Side-chain swaps in a nanobody modelled against the ubiquinol-cytochrome c reductase iron-sulfur subunit

A tyrosine in a loop rich in glycine and proline is the most distinctive residue of the site examined here. The site belongs to the iron-sulfur subunit of ubiquinol-cytochrome c reductase, and the binder was a nanobody (VHH).

Target sequence: MAASTTAEEPTRRDFLFVATGAMGAVATGFAVWPLISQMSPDATTRASASTDVDISNIAEGQVVTVKWRGKPVFISHRTPKEIEEAQATPESELRDPATDQSRVEKPEWLIVIGICTHLGCVPLTNDGPYAGGYFCPCHGSVYDASGRIRQGPAPYNLALPPYRFASDTKVTIG

Starting nanobody sequence: QVQLQESGGGLVQAGGSLRLSCAASGSISSFRLMGWYRQAPGKQREFVAISGPDSTHYAGSVKGRFTISRDNAKNTVYLQMNSLEPEDTAVYYCNVEKSGKEYWGQGTQVTVSA

Predicted starting complex, target first:
């Protein structure tokens, strides 16, 4: 009865076979699990797709720069004078016509991509001949307080990122 | 059609001064922005100075040495260039904007010898 002895109590070989298989399954699961979880949108991808900004401490007349998808984004808390001048500019005076009202959701907040539309330099904020405007030092493009091109070689207004106000104190860019 | 004529360029020794003028014709109204750009051989055109109605702005390399001014009645912009350096050698272009369109002059040569 050689076969019945083996059937009654697992041999060392049988136990090692099962143990090895179990450990192999566990090891495969550990090896595969990180690969599967890496297929999920990771935090780096999510952060690159959108960015939350606390705007509660951005003073009137201040511009802050944040990064979004590797690009600078300017968030400007505009003064009443800057808003009034931007709104009063006739579209007939603009190289790239757009009303200020079409470029903002709330008049006090301008949010633009800080990349000059000429050759991609980063404009200086609160600089140039317009109060609250932008000035690109590479070739001298001048933007007004709505980020609209007024003079110099740039062909278009500063681009607008997709954004929304998540609350009175938070903007989500992306 | 707006036409721009620059004048006042020439040859000057380092440390010297020149005054450039640019008269605009073909327009019945004053320009909001009038400015100066320059281009040295083999380089891209670069900003020098710009005059708005009540404000001015200068490139960092010329701030404190150059002064832009304008006479709106004559549609003329001036560039006073003091303490000239050999690196200021370039063709200087007048630039104005009207109704979303930008206009350039033909340029005036400024040469600063060591």
């Amino acid at each position: 009865m050689a076969a019945s002895t083996t059937a009654e109590e697992p041999t060392r070989r049988d136990f090692l076979f099962v143990a090895t298989g179990a450990m192999g399954a566990v090891a495969t699961g550990f090896a595969v699990w990180p690969l599967i979880s890496q297929m999920s949108p990771d935090a780096t991808t999510r952060a690159s797709a959108s960015t939350d900004v606390d705007i509660s401490n951005i003073a009137e007349g201040q511009v802050v720069t944040v990064k979004w998808r590797g690009k600078p984004v300017f968030i400007s808390h505009r003064t009443p004078k800057e808003i009034e001048e931007a709104q009063a500019t006739p579209e007939s005076e603009l190289r790239d016509p757009a009303t200020d009202q079409s470029r903002v959701e709330k008049p006090e907040w301008l949010i633009v991509i800080g990349i000059c539309t000429h050759l991609g330099c980063v404009p200086l904020t609160n600089d140039g001949p317009y109060a609250g405007g932008y000035f690109c030092p590479c070739h001298g493009s001048v933007y007004d307080a709505s980020g609209r091109i007024r003079q110099g070689p740039a062909p278009y207004n500063l681009a607008l990122p997709p954004y929304r106000f998540a609350s009175d104190t938070k903007v989500t860019i992306g | 059609q707006v036409q721009l004529q620059e004048s006042g360029g020439g040859l000057v020794q380092a440390g010297g001064s020149l005054r450039l003028s640019c008269a605009a014709s073909g327009s019945i109204s004053s320009f909001r922005l009038m400015g100066w750009y320059r281009q040295a051989p083999g380089k891209q055109r670069e900003f020098v100075a710009i005059s708005g109605p009540d404000s001015t702005h200068y490139a960092g390399s010329v701030k404190g040495r150059f002064t832009i001014s304008r006479d709106n009645a004559k549609n003329t912009v001036y560039l006073q260039m003091n303490s000239l350096e050999p690196e200021d050698t370039a063709v200087y272009y007048c630039n104005v904007e009207k109704s979303g369109k930008e206009y350039w002059g033909q340029g005036t040569q400024v040469t600063v010898s060591a």

All structures and all effects on binding were computed, with each verdict reflecting a model's assessment of the interface and no measurement. Numbering runs sequentially along each chain and follows no antibody scheme. Each variant was built on the running best and compared with it. The first running best was the starting nanobody, which could not be placed on the target with confidence.

(1) R32Y replaced an arginine in the binder's CDR1, which had no assignable contacts, with an uncharged aromatic residue. The variant underperformed in silico and was dropped. Its position on the target was also uncertain, so no particular interaction could account for the decline.

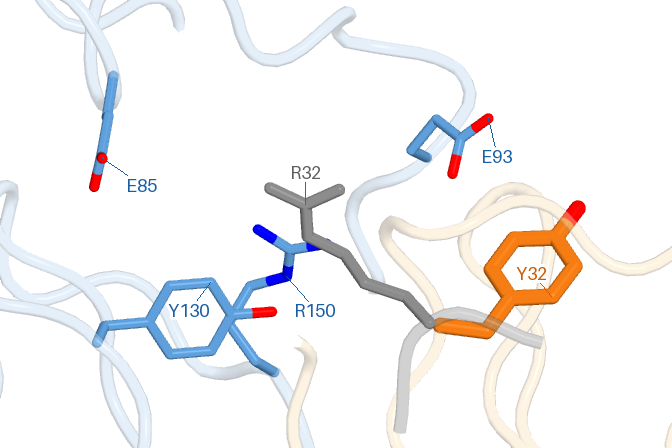
R32Y is shown near target E85, E93, Y130 and R150, with the old side chain in gray, the new one in orange and target residues in blue. Dashes in these pictures mark polar contacts in a single prediction; only those that persist from model to model count as bonds in the text.

(2) N95F/S99K/G100A altered CDR3, adding an aromatic ring, a positive charge and a methyl group at positions with no known partners. The combination was predicted to impair binding, and the starting nanobody remained the running best. No reliable pose emerged, and the effects of the individual swaps could not be separated.

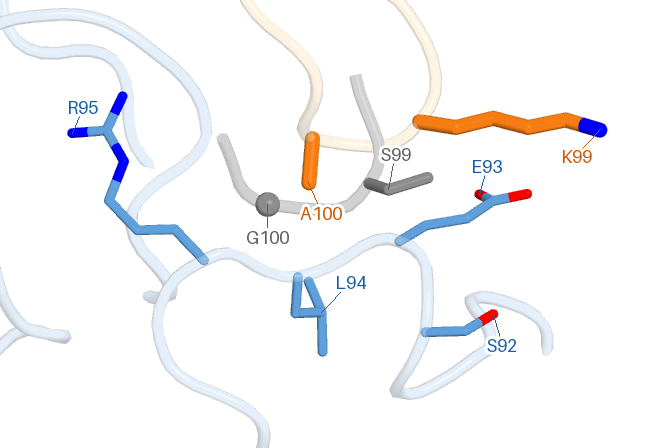
S99K and G100A are shown with target S92, E93, L94 and R95.

(3) L33E put a carboxylate in place of a CDR1 leucine whose contacts were likewise undefined. This swap was expected to hurt and was not kept. The complex was still unresolved. Burying a charge without a partner is costly, but there was no dependable structure to show whether that had happened.

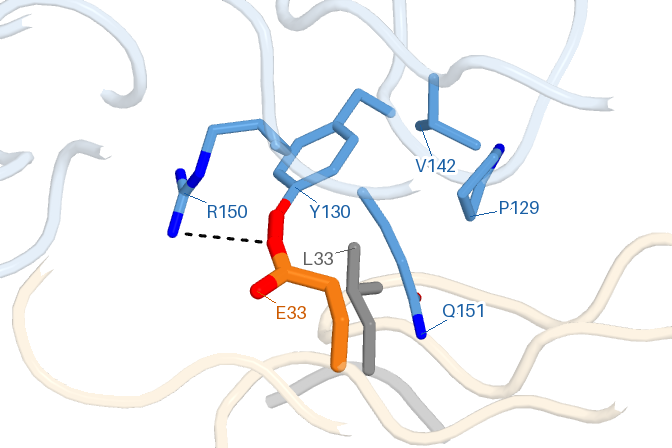
L33E is shown with target P129, Y130, V142, R150 and Q151.

(4) R32K kept the positive charge at binder position 32, still without a defined partner, but exchanged the broad guanidinium group for a compact amine. The variant outperformed the starting nanobody in silico and became the running best. A credible pose now appeared, in which K32 formed a salt bridge with E93 in a helix of the target. Because arginine could have supplied the same charge, the smaller, more flexible end of lysine was probably what suited this spot.

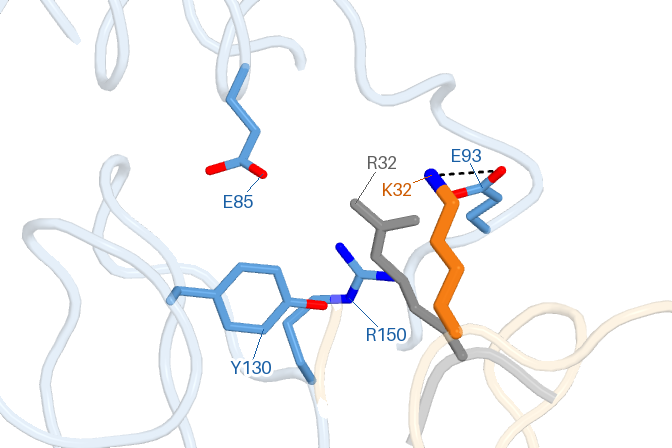
R32K is shown with target E85, E93, Y130 and R150.

(5) K32H/H57K/G100D changed a residue in each CDR. Binder K32 had paired with target E93, while H57 had hydrogen-bonded to target D127 and rested against G128 and F135. G100 had made a main-chain hydrogen bond with the backbone of target E93. Together the swaps were computed to be strongly unfavorable, and they were discarded. The model could no longer place the binder reliably. Plausible causes included the weaker charge at position 32, the loss of a ring beside target F135 and a new carboxylate near target E93, but none was tested alone.

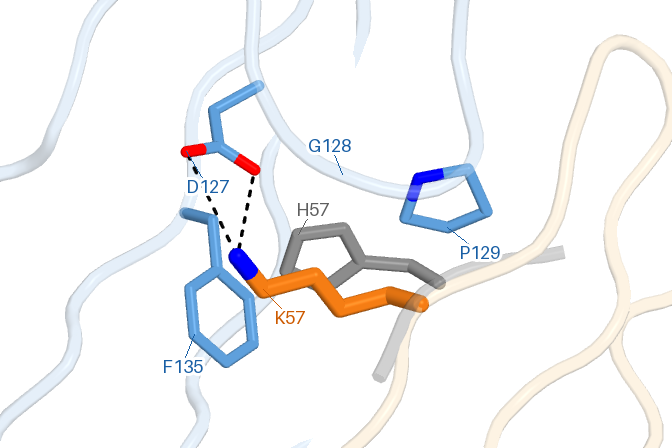
H57K is shown with target D127, G128, P129 and F135.

(6) L33T shortened a CDR1 side chain that had lain against target P129, Y130, R150 and Q151, and gave it a hydroxyl group. The swap was predicted to improve binding and joined K32 in the running best. T33 kept the contact with Y130 and added a hydrogen bond to Q151. Elsewhere, binder S55 gained a hydrogen bond to the backbone of target G128, and the backbone of binder N95 gained one to Q151. A small, neutral, polar residue seemed to match this partly polar patch better than leucine or the glutamate tried earlier.

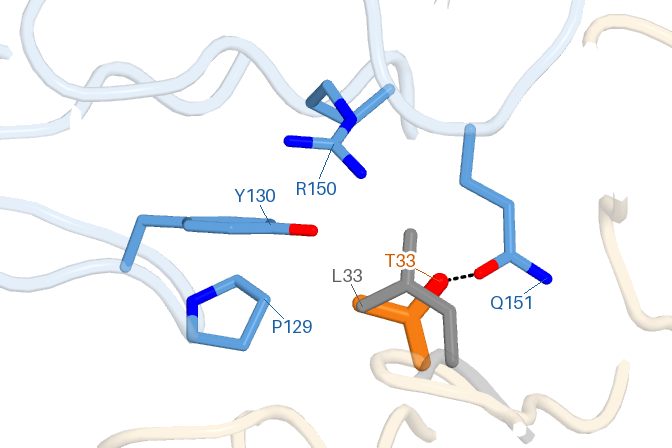
L33T is shown with target P129, Y130, R150 and Q151.

(7) E102D removed a methylene from a CDR3 glutamate that had both leaned on target R95 and formed a salt bridge with it. The variant underperformed by a wide margin in silico, so E102 stayed. D102 preserved the salt bridge, lost the packing and hydrogen-bonded to the backbone of target G152. Binder E97 switched its salt bridge from target R95 to R150, and binder N95 settled against target Q151. The rearrangement may have been costly in this background, but the contacts did not clearly explain so large a drop.

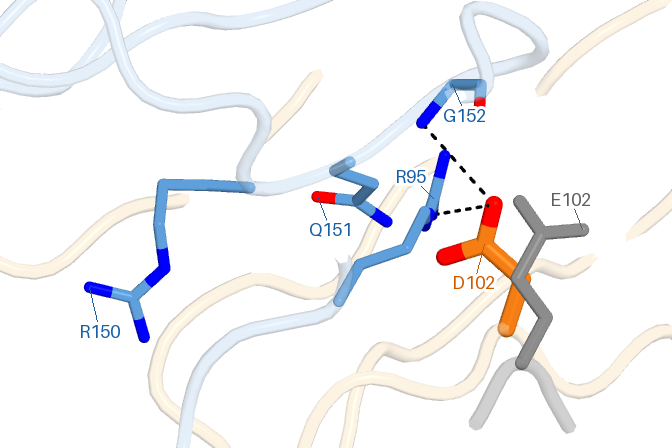
E102D is shown with target R95, R150, Q151 and G152.

(8) P53I replaced the CDR2 proline that had sat against target Y130 with a branched aliphatic residue. It was expected to hurt considerably and was set aside. The variant had no trustworthy pose. Proline restricts the backbone, so its removal may have unsettled the way CDR2 met Y130 with the neighboring residues as they then were.

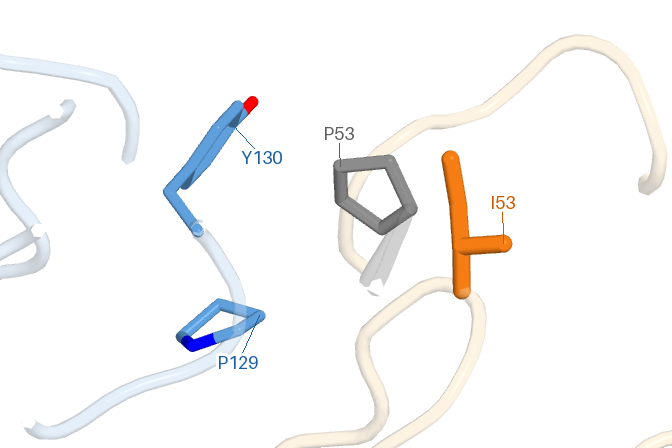
P53I is shown with target P129 and Y130.

(9) I50M exchanged a CDR2 isoleucine, in contact with target P129 and Q151, for a longer, unbranched side chain. The prediction was a severe impairment of binding, and the running best was unchanged. Again the binder's placement became uncertain. Both residues are hydrophobic, which suggested a mismatch of shape with this particular arrangement of the interface.

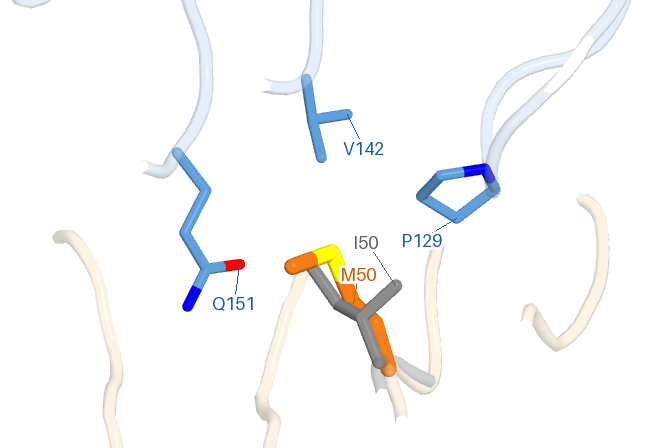
I50M is shown with target P129, V142 and Q151.

(10) T33L/M34H/E97Q restored the CDR1 leucine, changed its neighbor and neutralized a CDR3 acid. Binder T33 had contacted target Y130 and hydrogen-bonded to Q151, M34 had only grazed Q151, and E97 had lain along target R95 in a salt bridge. The set was computed to be highly unfavorable and was rejected. L33 resumed its earlier packing on target P129, Y130, R150 and Q151, and H34 remained marginal. Q97 hydrogen-bonded to the backbone of target E93. Binder E102 gained contact with Q151, but the hydrogen bonds to Q151 from binder position 33 and the N95 backbone were gone. Those losses and the missing salt bridge probably contributed, although the blame could not be divided.

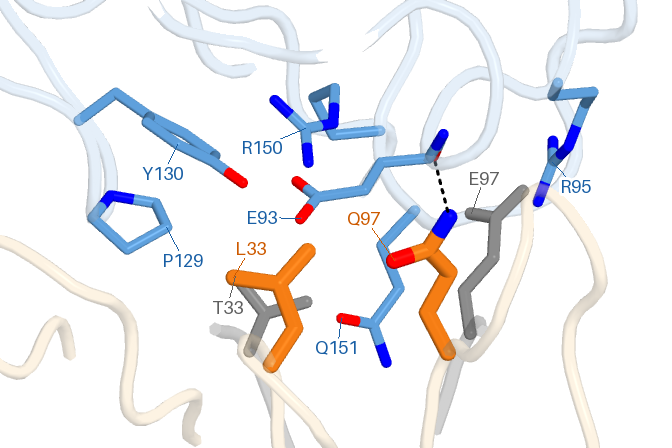
T33L and E97Q are shown with target E93, R95, P129, Y130, R150 and Q151.

(11) D54Y replaced a well-connected CDR2 aspartate. D54 had formed a salt bridge with target K81, packed against Y130 and A131, and hydrogen-bonded to the backbones of P129 and A131, though it also lay near the like charge of E85. In silico the variant greatly underperformed, and D54 was retained. No convincing complex was obtained. Tyrosine could not reproduce the salt bridge and may have been too large for this position, costs that apparently outweighed any relief of repulsion from E85.

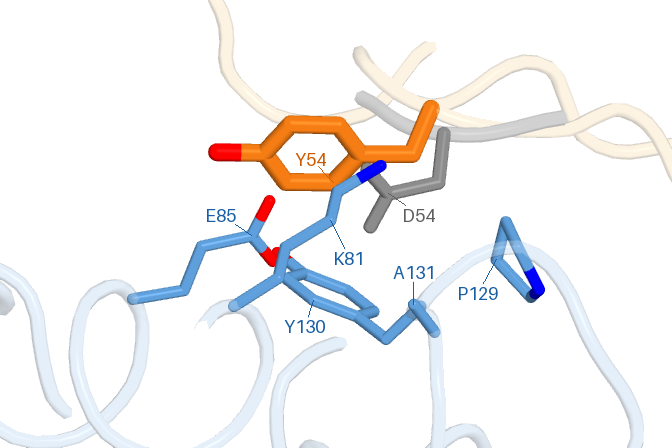
D54Y, with the variant laid onto the earlier design's pose, is shown with target K81, E85, P129, Y130 and A131.

(12) G35Y introduced a large ring at the end of CDR1, where glycine had made only glancing contact with target Q151. This swap was predicted to impair binding sharply and was not carried forward. The pose became unreliable, perhaps because the space beside Q151 could not hold so long and bulky a side chain.

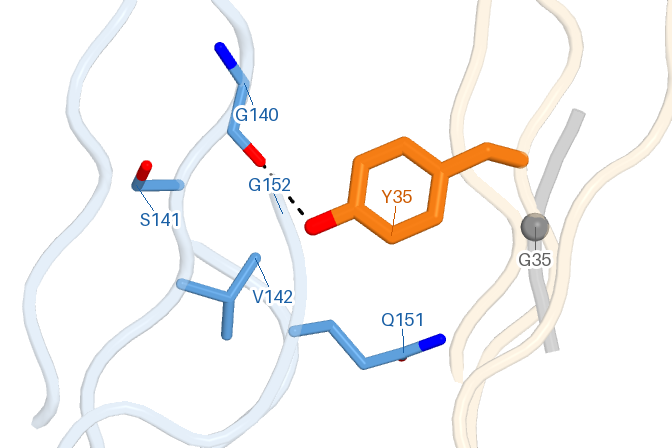
G35Y is shown with target G140, S141, V142, Q151 and G152.

(13) P53L put leucine in place of the binder proline that had contacted target Y130. The computed effect was strongly unfavorable, and P53 stayed. As with P53I, the binder could not be positioned with confidence. In this background, hydrophobic character alone did not seem enough to substitute for proline.

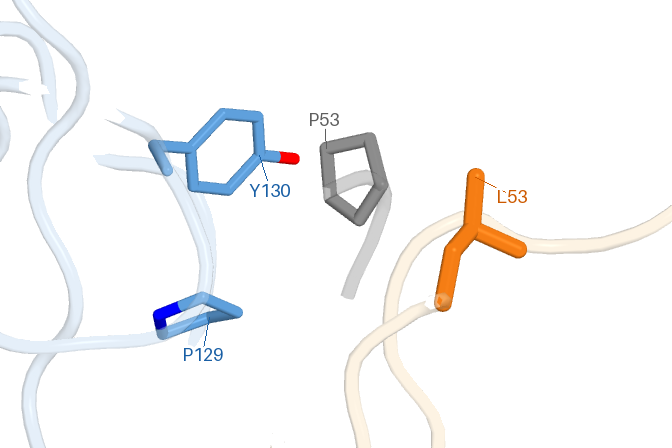
P53L is shown with target P129 and Y130.

(14) K32T/G52P/G100F touched all of the CDRs. Binder K32 had paired with target E93 while lying near the positive R150. G52 had just brushed target P129, and G100 had skirted target S92 to R95. The combination was expected to hurt badly and was abandoned. It yielded no dependable pose. Loss of the lysine, stiffening of CDR2 or crowding by phenylalanine could each have been responsible.

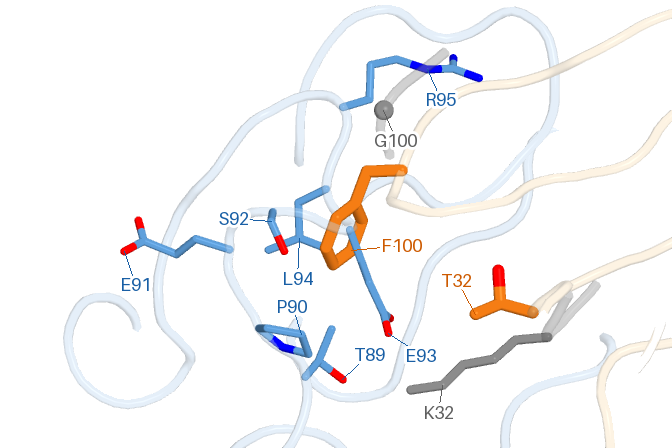
K32T and G100F, with the variant laid onto the earlier design's pose, are shown with target T89, P90, E91, S92, E93, L94 and R95.

(15) E97D shortened the CDR3 acid that had packed against target R95 and paired with its charge. Predicted binding was essentially unchanged, and the running best kept E97. D97 maintained the salt bridge without the packing, suggesting that the extra methylene contributed little in this pose.

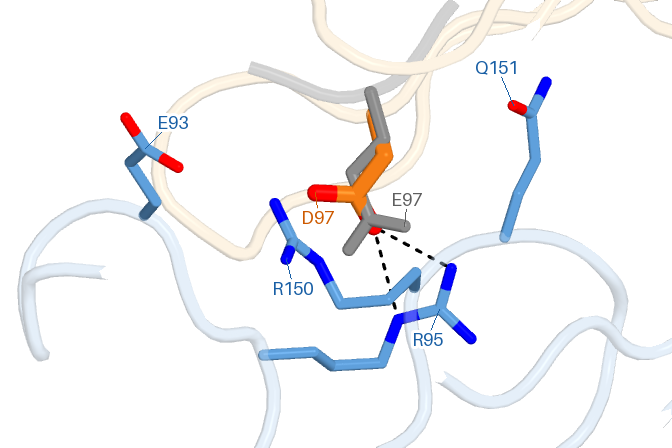
E97D is shown with target E93, R95, R150 and Q151.

(16) G35P placed a compact, rigid residue where the binder's glycine had scarcely reached target Q151. The swap was computed to be favorable, and the running best now carried K32, T33 and P35. The proline packed against Q151, while the binder's N95 backbone lost its hydrogen bond to Q151 and E102 lost its packing on target R95. Proline may have filled a gap too small for tyrosine, and may also have steadied the backbone.

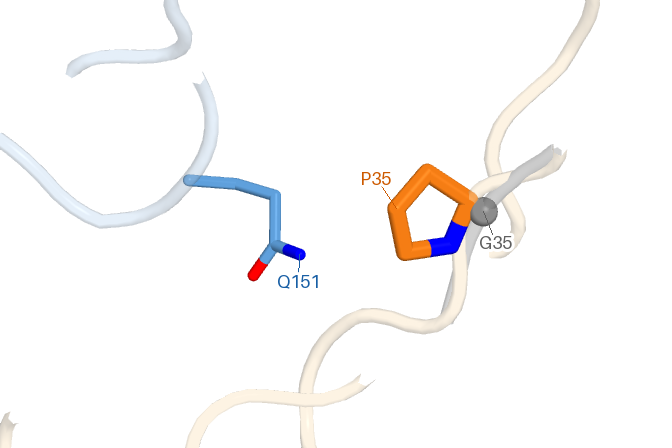
G35P is shown with target Q151.

(17) I50M/P53I/E102D combined swaps from variants 7 to 9, now in the presence of P35. Binder I50 had contacted target P129 and Q151, P53 had rested on Y130, and E102 had paired with R95. The variant outperformed the running best in silico and replaced it. M50 packed against target P129 and F135. I53 spread across P129, Y130 and A131 and made a main-chain hydrogen bond with the backbone of G128. D102 kept the R95 salt bridge and hydrogen-bonded to the backbone of G152. Binder K32 left target E93 and the vicinity of R150 to lie on P129 and Y130, while T33 moved from Y130 to P129. Each swap had been strongly unfavorable alone, so the gain probably came from a shifted pose that accommodated them together. No single swap could be credited, and the role of P35 was not isolated.

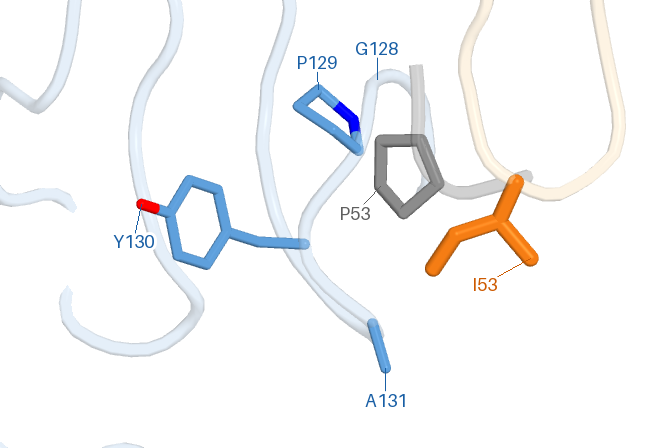
P53I, with the preceding binder laid onto the variant's pose, is shown with target G128, P129, Y130 and A131.

(18) S55Y enlarged a CDR2 serine that had hydrogen-bonded to target D127. It was predicted to impair binding substantially, and S55 was kept. Y55 still bonded to D127 and also packed on target G128 and P129. Binder T33 gained a hydrogen bond to target Q151, P35 gained packing on Q151, and M50 reached V142. However, binder I53 lost its backbone bond to G128 and its packing on P129 and Y130. The ring probably displaced I53 from the target loop, and the added contacts did not compensate.

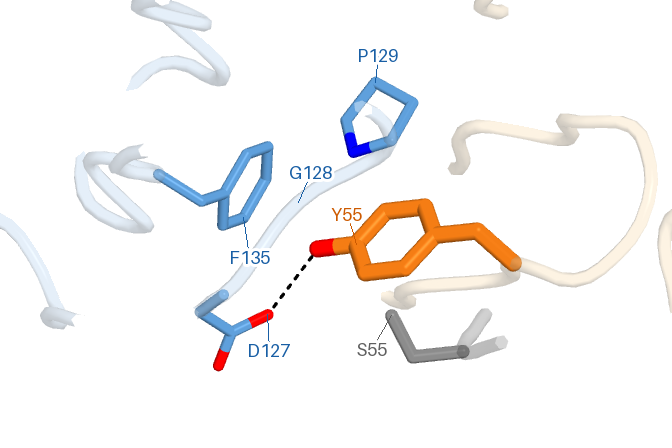
S55Y, with the preceding binder laid onto the variant's pose, is shown with target D127, G128, P129 and F135.

The best design overall was variant 17, which differed from the start by R32K/L33T/G35P/I50M/P53I/E102D. It far outperformed the starting nanobody in silico, and its interface was predicted with confidence.

Final nanobody sequence: QVQLQESGGGLVQAGGSLRLSCAASGSISSFKTMPWYRQAPGKQREFVAMSGIDSTHYAGSVKGRFTISRDNAKNTVYLQMNSLEPEDTAVYYCNVEKSGKDYWGQGTQVTVSA

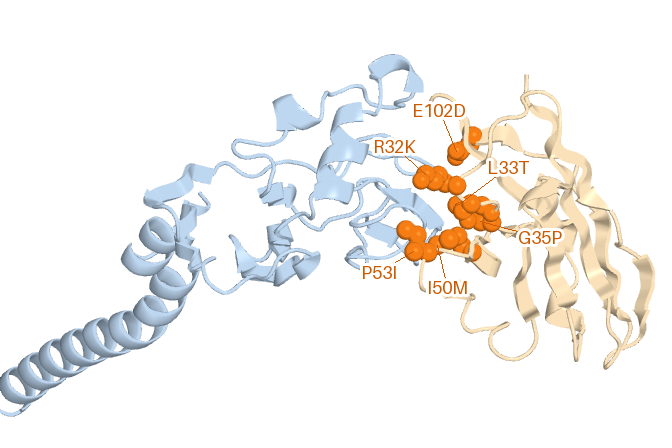
The whole final complex is shown with the target in pale blue, the binder in pale orange and the side chains that differ from the start as orange spheres.

On this target, the predictions favored close coverage of the loop from D127 to A131. Binder K32, T33, M50 and I53 converged on P129, with K32 and I53 also covering Y130, so these positions offered mainly aliphatic surface. Lysine was the best residue tried at position 32, even though its early salt bridge did not persist. Target D127 took hydrogen bonds from a small serine at binder position 55 and a histidine at 57. Target F135 was met by M50, H57 and framework F47, while framework Y37 bonded to the backbone of target H139 and G140. Neither framework residue was varied.

The rest of the site called for polar partners. Target Q151 hydrogen-bonded with binder N95 and the T33 backbone, and binder E97 lay against R150 and Q151. Target R95 paired with an acid at binder position 102, and the backbone of binder G100 bonded to target E93 and R95.

The predictions favored compact residues at binder positions 33 and 35, and argued against tyrosine at 32, 35, 54 and 55, glutamate at 33 and leucine at 53. Every combination that replaced G100 was also unfavorable, although that swap was never isolated. M50, I53 and D102 were favored only as a set in a design carrying P35, and each was computed to hurt when introduced alone into the earlier design.